# Designing a nanobody against dynein light chain

The target is vertebrate dynein light chain.

Target sequence: MTIHHTDMPEEMRVETMELCVTACEKFATNNESAAKMIKELMDKKFGSSWHVVIGEGFGFEVTHEVKNLLYMFFGGSLAVCVWKCS

Starting nanobody, numbered sequentially along the chain: EVQLVESGGGLVQAGGSLRLFCAASGFTDSNAPMAWLRQAPGKRREWVALIGDGGLILYADSVKDRFTISRDNAKNTVSLQMNSLKPEDTAIYFCARTYDDGRWLWGQGTQVTVSS

Here is the predicted structure of the unmutated complex.
């Protein structure tokens, strides 16, 4: 599990990664369920509206609120991108 | 009250082995995912190994094939067997366990020092 890119403050970064790890472990065979869990927890903890994409081999470019983007890998190849945009 | 207590750290020569233990107490869910993380001087804390509720086991690439995570649900413990240790494995090693709501509880850590 490694962070590839984030502009989050350190405390938020740690908490967000912990949420992502929890969801990806719980729903290891269902990326949609993992993404739903991450979004719901992030909305509850940090306010709406969060967006989540999980998969392999994708590129992305999104508009996001400053200090509210995290892009990480779970295991070797599963990418998780989490961002806030109202 | 909930606690995680790590043990088994110490000084070891490169190529040697250590086994870390983590005792969890005060938890009602013996099957919750558990993990080992480590923090080397001047570096961020990194995930080393994860053992999940469904039998999922993951390792960091840097420790793959050298480290083995295992758990004993009857004793509510997790261990980390570390073989072929390298100086870059020197760190404080933390045991961690999830609360199911996305938070993880950390122990105080145990120091592992690998000399050349």

All structures and effects described here come from computer prediction, not measurement, and real binding may differ.

## 1. Candidate D101N

The starting nanobody is the first working design, and its D101, in CDR3, only grazes the target's L19 and L41. What happens when D101N replaces the acid with an amide?

Prediction: Binding is greatly reduced, and the candidate has no reliable placement on the target. Such light contacts do not explain so large an effect. The working design keeps D101.

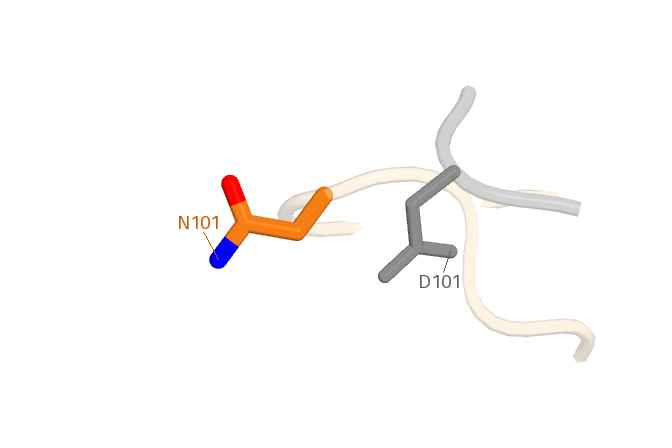
D101N laid onto the earlier design's pose, with the old side chain gray, the new one orange and no target residue (blue in other close-ups) near enough to draw. Throughout, dashed lines are the polar contacts of just the one model drawn; the text follows the consensus of the predictions, so the two can differ.

## 2. Candidate L56Q

L56, in CDR2, rests against the target's E25 and F74. How does the polar change L56Q fare?

Prediction: The candidate is expected to bind more weakly. Q56 only skims target E25 and A28 and loses the packing with F74, an aromatic ring that probably prefers a nonpolar neighbour. L56 stays.

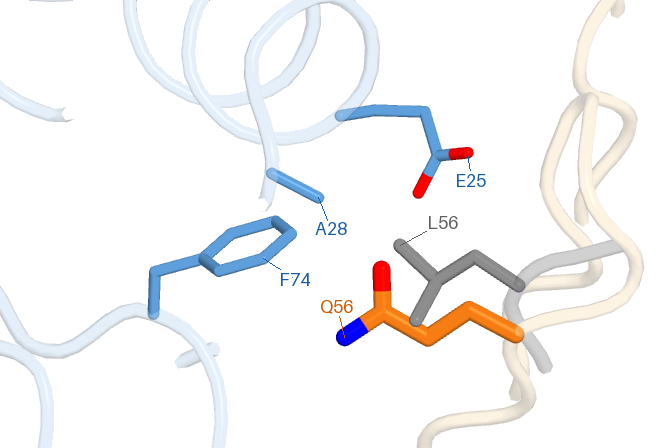
L56Q with target residues E25, A28 and F74.

## 3. Candidate G102I

G102, in CDR3, makes faint contact with the target's E18, L19 and T22. What does a branched, nonpolar side chain do here in G102I?

Prediction: Binding is essentially unchanged. I102 leans on target L41 and forms a backbone hydrogen bond with T22, while the nanobody's L56 stops packing against target E25. The gains and the loss may cancel, and the change is not kept.

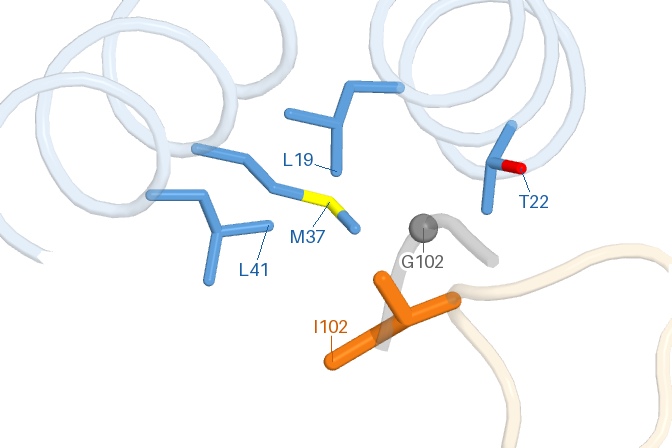
G102I with target residues L19, T22, M37 and L41.

## 4. Candidate G102F

G102F puts an aromatic ring on the same glycine, beside target E18, L19 and T22. What is the effect?

Prediction: The candidate is modelled to bind about as well as the working design. F102 meets target L41, and the nanobody's D101 settles against target M37. There seems to be room for nonpolar bulk but little reward for it, so G102 remains.

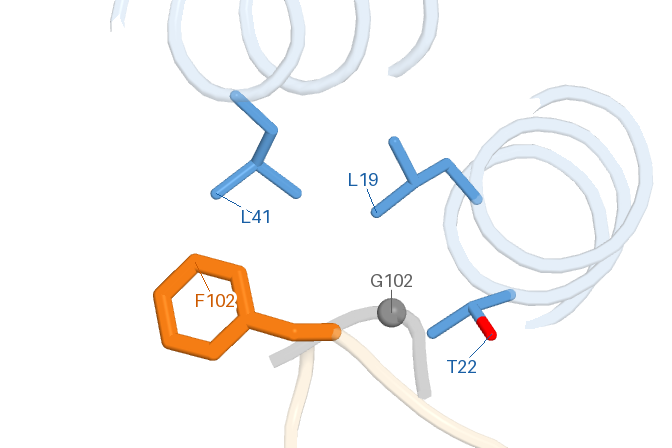
G102F with target residues L19, T22 and L41.

## 5. Candidate D101Y

What follows when D101Y swaps the small CDR3 acid, lightly touching target L19 and L41, for a large aromatic residue?

Prediction: Computed binding is sharply reduced, and no dependable complex emerges. The similarly sized asparagine fared just as poorly, so bulk alone is an unlikely explanation. D101 is retained.

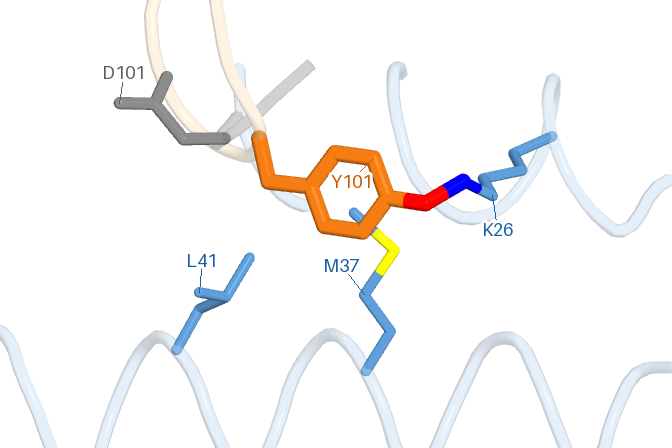
D101Y with target residues K26, M37 and L41.

## 6. Candidate G102R

G102R brings a long, positive side chain to the glycine that brushes target E18, L19 and T22. How does the nanobody respond?

Prediction: It is predicted to bind far more weakly, with no trustworthy pose. Isoleucine and phenylalanine were tolerated, which points to charge more than size, perhaps because the target's K44 and K45 lie nearby. The change is dropped.

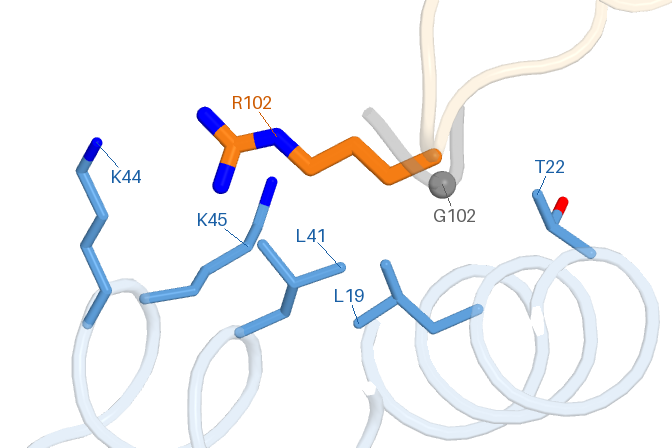
G102R with target residues L19, T22, L41, K44 and K45.

## 7. Candidate D100V

D100, in CDR3, is only just in reach of the target's M37. What comes of making it nonpolar with D100V?

Prediction: Binding is strongly reduced, and the candidate's position on the target becomes uncertain. The aspartate may help shape the loop, since its one slight contact cannot account for the result. D100 stays.

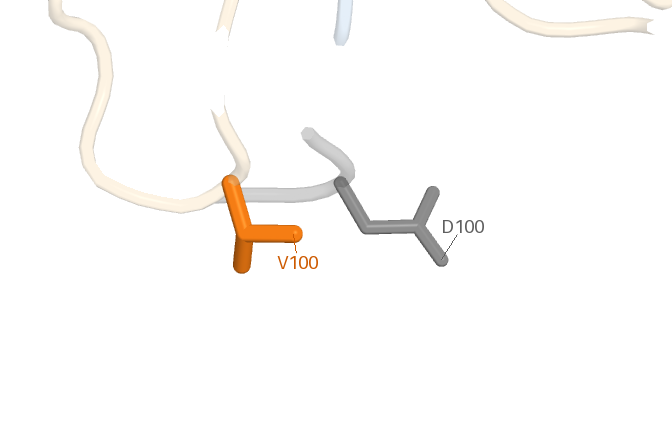
D100V, with no target residue close enough to be drawn.

## 8. Candidate T98E

T98, early in CDR3, grazes T22 on a target helix. What does the longer, acidic side chain of T98E do?

Prediction: Binding is improved. E98 packs against target T22, and the nanobody's L50 gains contact with target V21. No salt bridge appears, so the benefit probably comes from longer reach and a closer fit along the helix. T98E enters the working design.

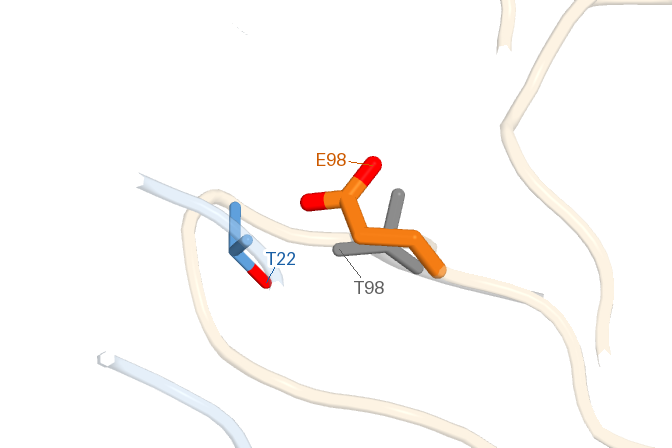
T98E with target residue T22.

## 9. Candidate L58V

In the working design, L58 of CDR2 lies against the target's M1, F74 and G75. What if L58V shortens it by one carbon?

Prediction: The candidate is predicted to bind more tightly. V58 holds on to target M1 and F74 but no longer presses on G75. A compact nonpolar side chain may fit more comfortably beside this target loop. The working design now carries T98E and L58V.

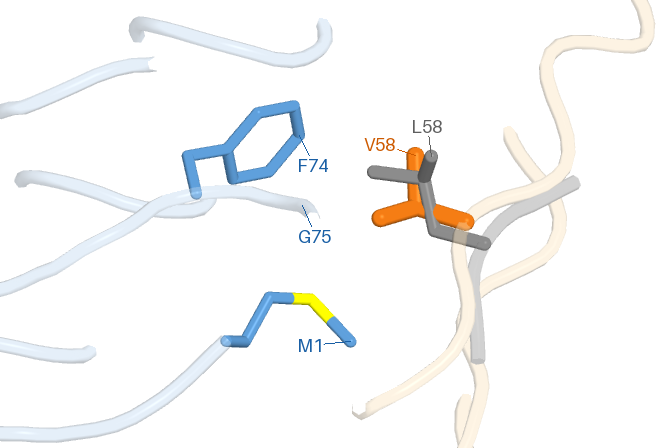
L58V with target residues M1, F74 and G75.

## 10. Candidate R103S

R103, in CDR3, sits close to the target's K45, another positive residue. How does the small, neutral replacement R103S perform?

Prediction: Binding is reduced, although that like-charge pairing is gone. S103 barely reaches target E18. The nanobody's G102 gains a backbone hydrogen bond with target T22, but its E98 now lies near the target's acidic E25. The loop may have traded one repulsion for another. R103 is kept.

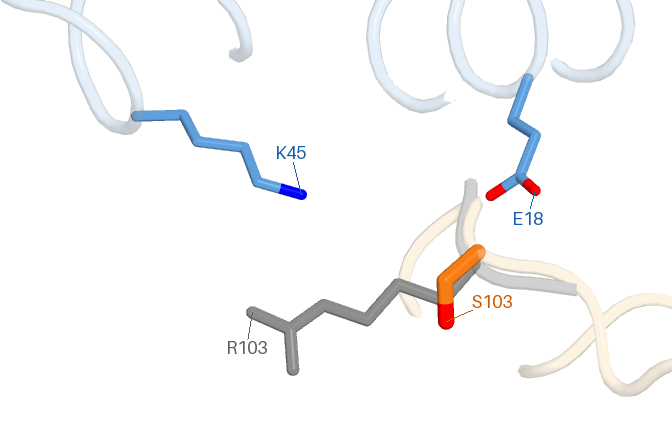
R103S with target residues E18 and K45.

## 11. Candidate G54N

G54, in CDR2, has only a glancing contact with the target's E25. What does a small amide bring in G54N?

Prediction: Modelled binding stays about level. N54 hydrogen-bonds to the backbone of target E25, but the nanobody's D53 ends up near that same glutamate's negative charge. The two effects plausibly offset each other, and G54 remains.

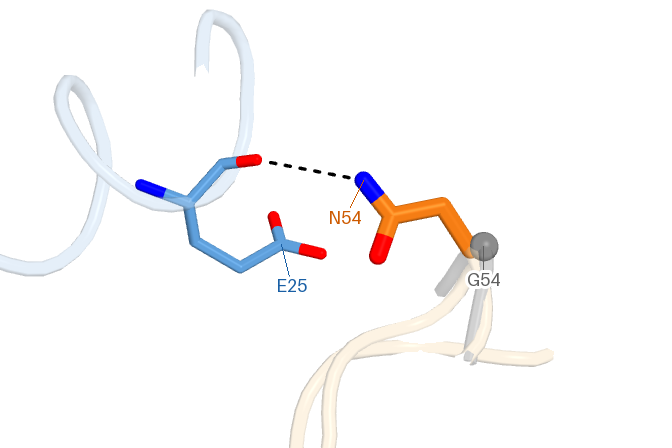
G54N with target residue E25.

## 12. Candidate D101L

D101 now lightly touches the target's L19, K26, M37 and L41. What happens when D101L makes it aliphatic?

Prediction: Binding is roughly unchanged. L101 packs against target M37, while the nanobody's E98 loses its packing with target T22, possibly an even exchange. A negative charge at 101 thus appears dispensable, at least here. Asparagine and tyrosine were tried before T98E and L58V, so the comparison is imperfect. The change is not adopted.

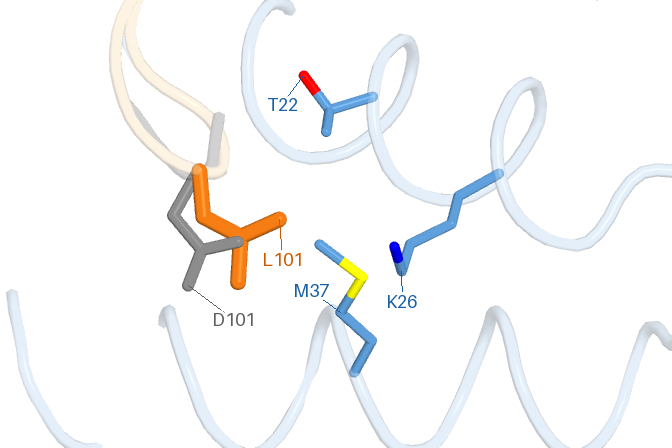
D101L with target residues T22, K26 and M37.

## 13. Candidate L50Y

L50, in CDR2, nestles among the target's M1, V21, E25 and F74. What is the result of enlarging it with L50Y?

Prediction: The candidate is expected to bind much more weakly and finds no convincing pose. Leucine already meets the target on several sides, so a rigid ring with a hydroxyl probably has too little room. L50 stays.

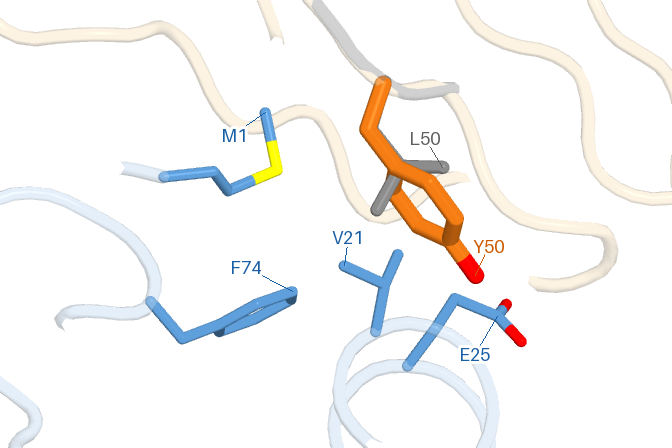
L50Y laid onto the earlier design's pose, with target residues M1, V21, E25 and F74.

## 14. Candidate V58M

V58 contacts the target's M1 and F74. How does a longer, flexible side chain compare in V58M?

Prediction: Binding is reduced. M58 keeps both contacts and also reaches target G75, as leucine did. Both longer residues touch G75 and both trail valine, which suggests that this extra contact is crowding. The working design keeps V58.

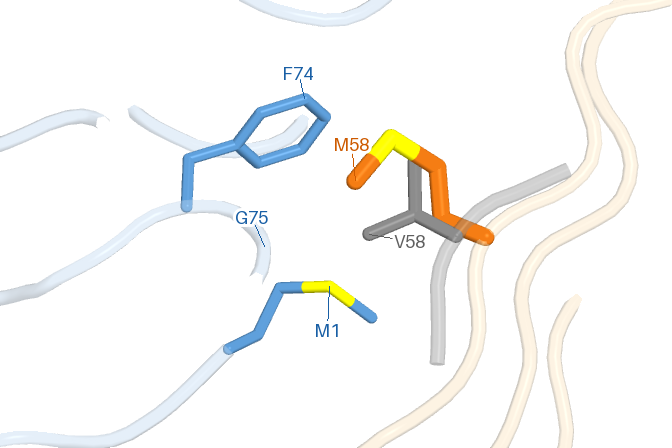
V58M with target residues M1, F74 and G75.

## 15. Candidate G54F

What does G54F do, placing a nonpolar ring on the CDR2 glycine that skims target E25?

Prediction: This candidate is computed to bind more weakly. F54 still only grazes target E25, and the nanobody's D53 again comes near that residue's negative charge. Unlike asparagine, phenylalanine offers no side-chain hydrogen bond in return, which may explain the difference. G54 is retained.

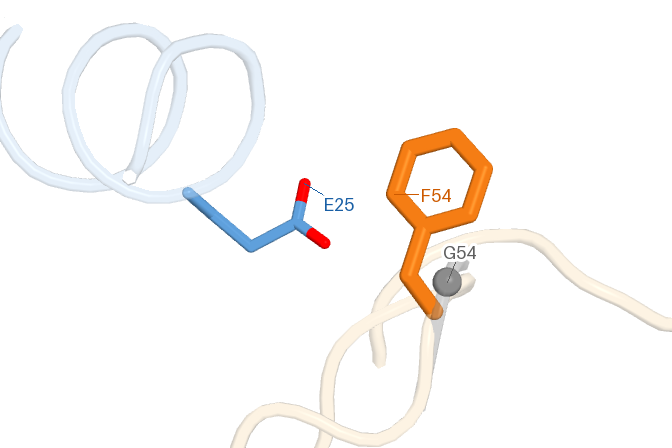
G54F with target residue E25.

## 16. Candidate W104S

W104, in CDR3, lies against the target's E18 and hydrogen-bonds to its T22. What follows when W104S makes it small and polar?

Prediction: Binding is greatly reduced, and no credible arrangement with the target is found. Tryptophan supplies a broad ring and a hydrogen-bond donor together, and serine is probably too short to replace either. W104 stays.

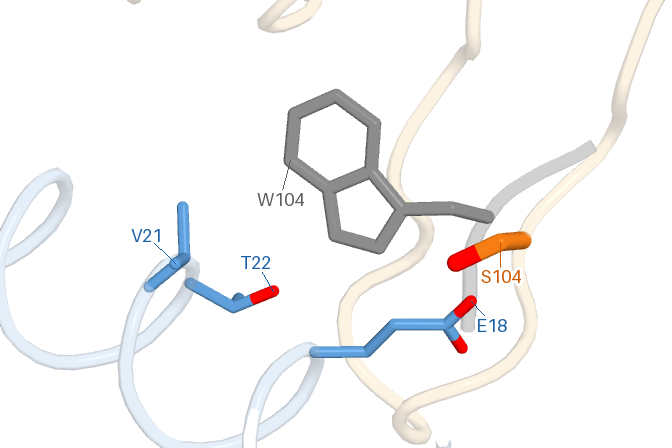
W104S with target residues E18, V21 and T22.

## 17. Candidate L56N

L56 still packs with the target's E25 and F74. How does L56N, an amide of similar size, fare?

Prediction: Binding is reduced. N56 keeps only a faint touch on target E25, and the nanobody's L50 loses its packing with target V21. Both amides tried here give up F74, which supports a preference for a nonpolar side chain. L56 is kept.

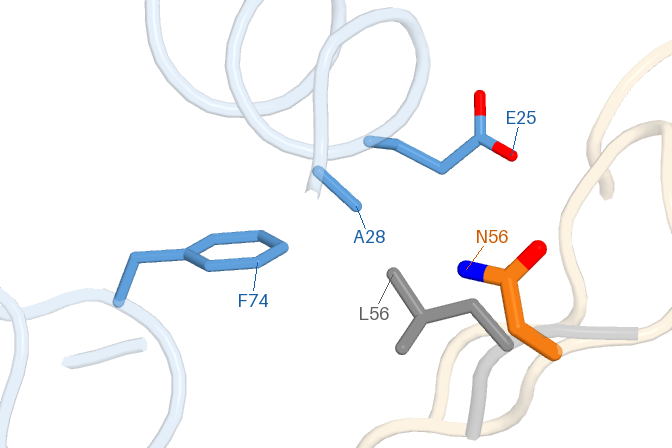
L56N with target residues E25, A28 and F74.

## The final design

The best design combines T98E and L58V. It is predicted to bind much more tightly than the starting nanobody, with moderate confidence in the modelled interface.

Final sequence: EVQLVESGGGLVQAGGSLRLFCAASGFTDSNAPMAWLRQAPGKRREWVALIGDGGLIVYADSVKDRFTISRDNAKNTVSLQMNSLKPEDTAIYFCAREYDDGRWLWGQGTQVTVSS

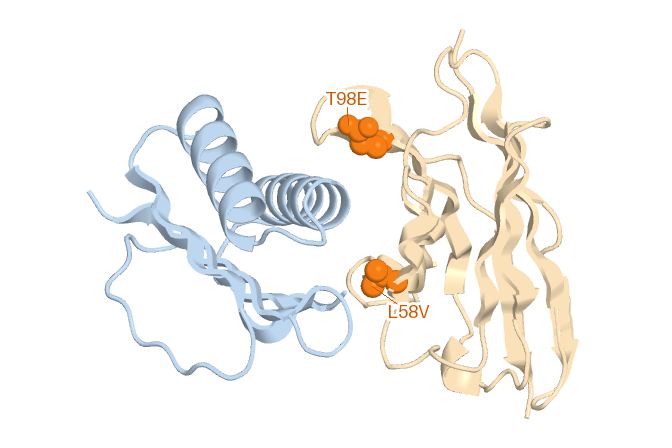
The final complex, with the target pale blue, the nanobody pale orange and the side chains that differ from the start as orange spheres.

## What does this target want from a binder?

The predictions favor well-fitted nonpolar side chains around the target's M1, V21 and F74. In CDR2, that means leucine rather than tyrosine at 50, leucine rather than an amide at 56, and valine rather than longer residues at 58. The nanobody's framework W47 also covers target M1, M17, E18 and V21, while its P33 and D53 contact target E25, though none of the three was varied.

Along the target helix bearing E18 and T22, the predictions favor the nanobody's W104 for packing and hydrogen bonding, and the reach of glutamate at 98. They also favor keeping D100, and R103 over serine despite the nearby target K45.

Changes to avoid include arginine at 102, asparagine or tyrosine at 101, and phenylalanine at 54. Added contacts at 54, 101 and 102 bring no predicted gain, and bringing the nanobody's acidic residues near target E25 never accompanies an improvement.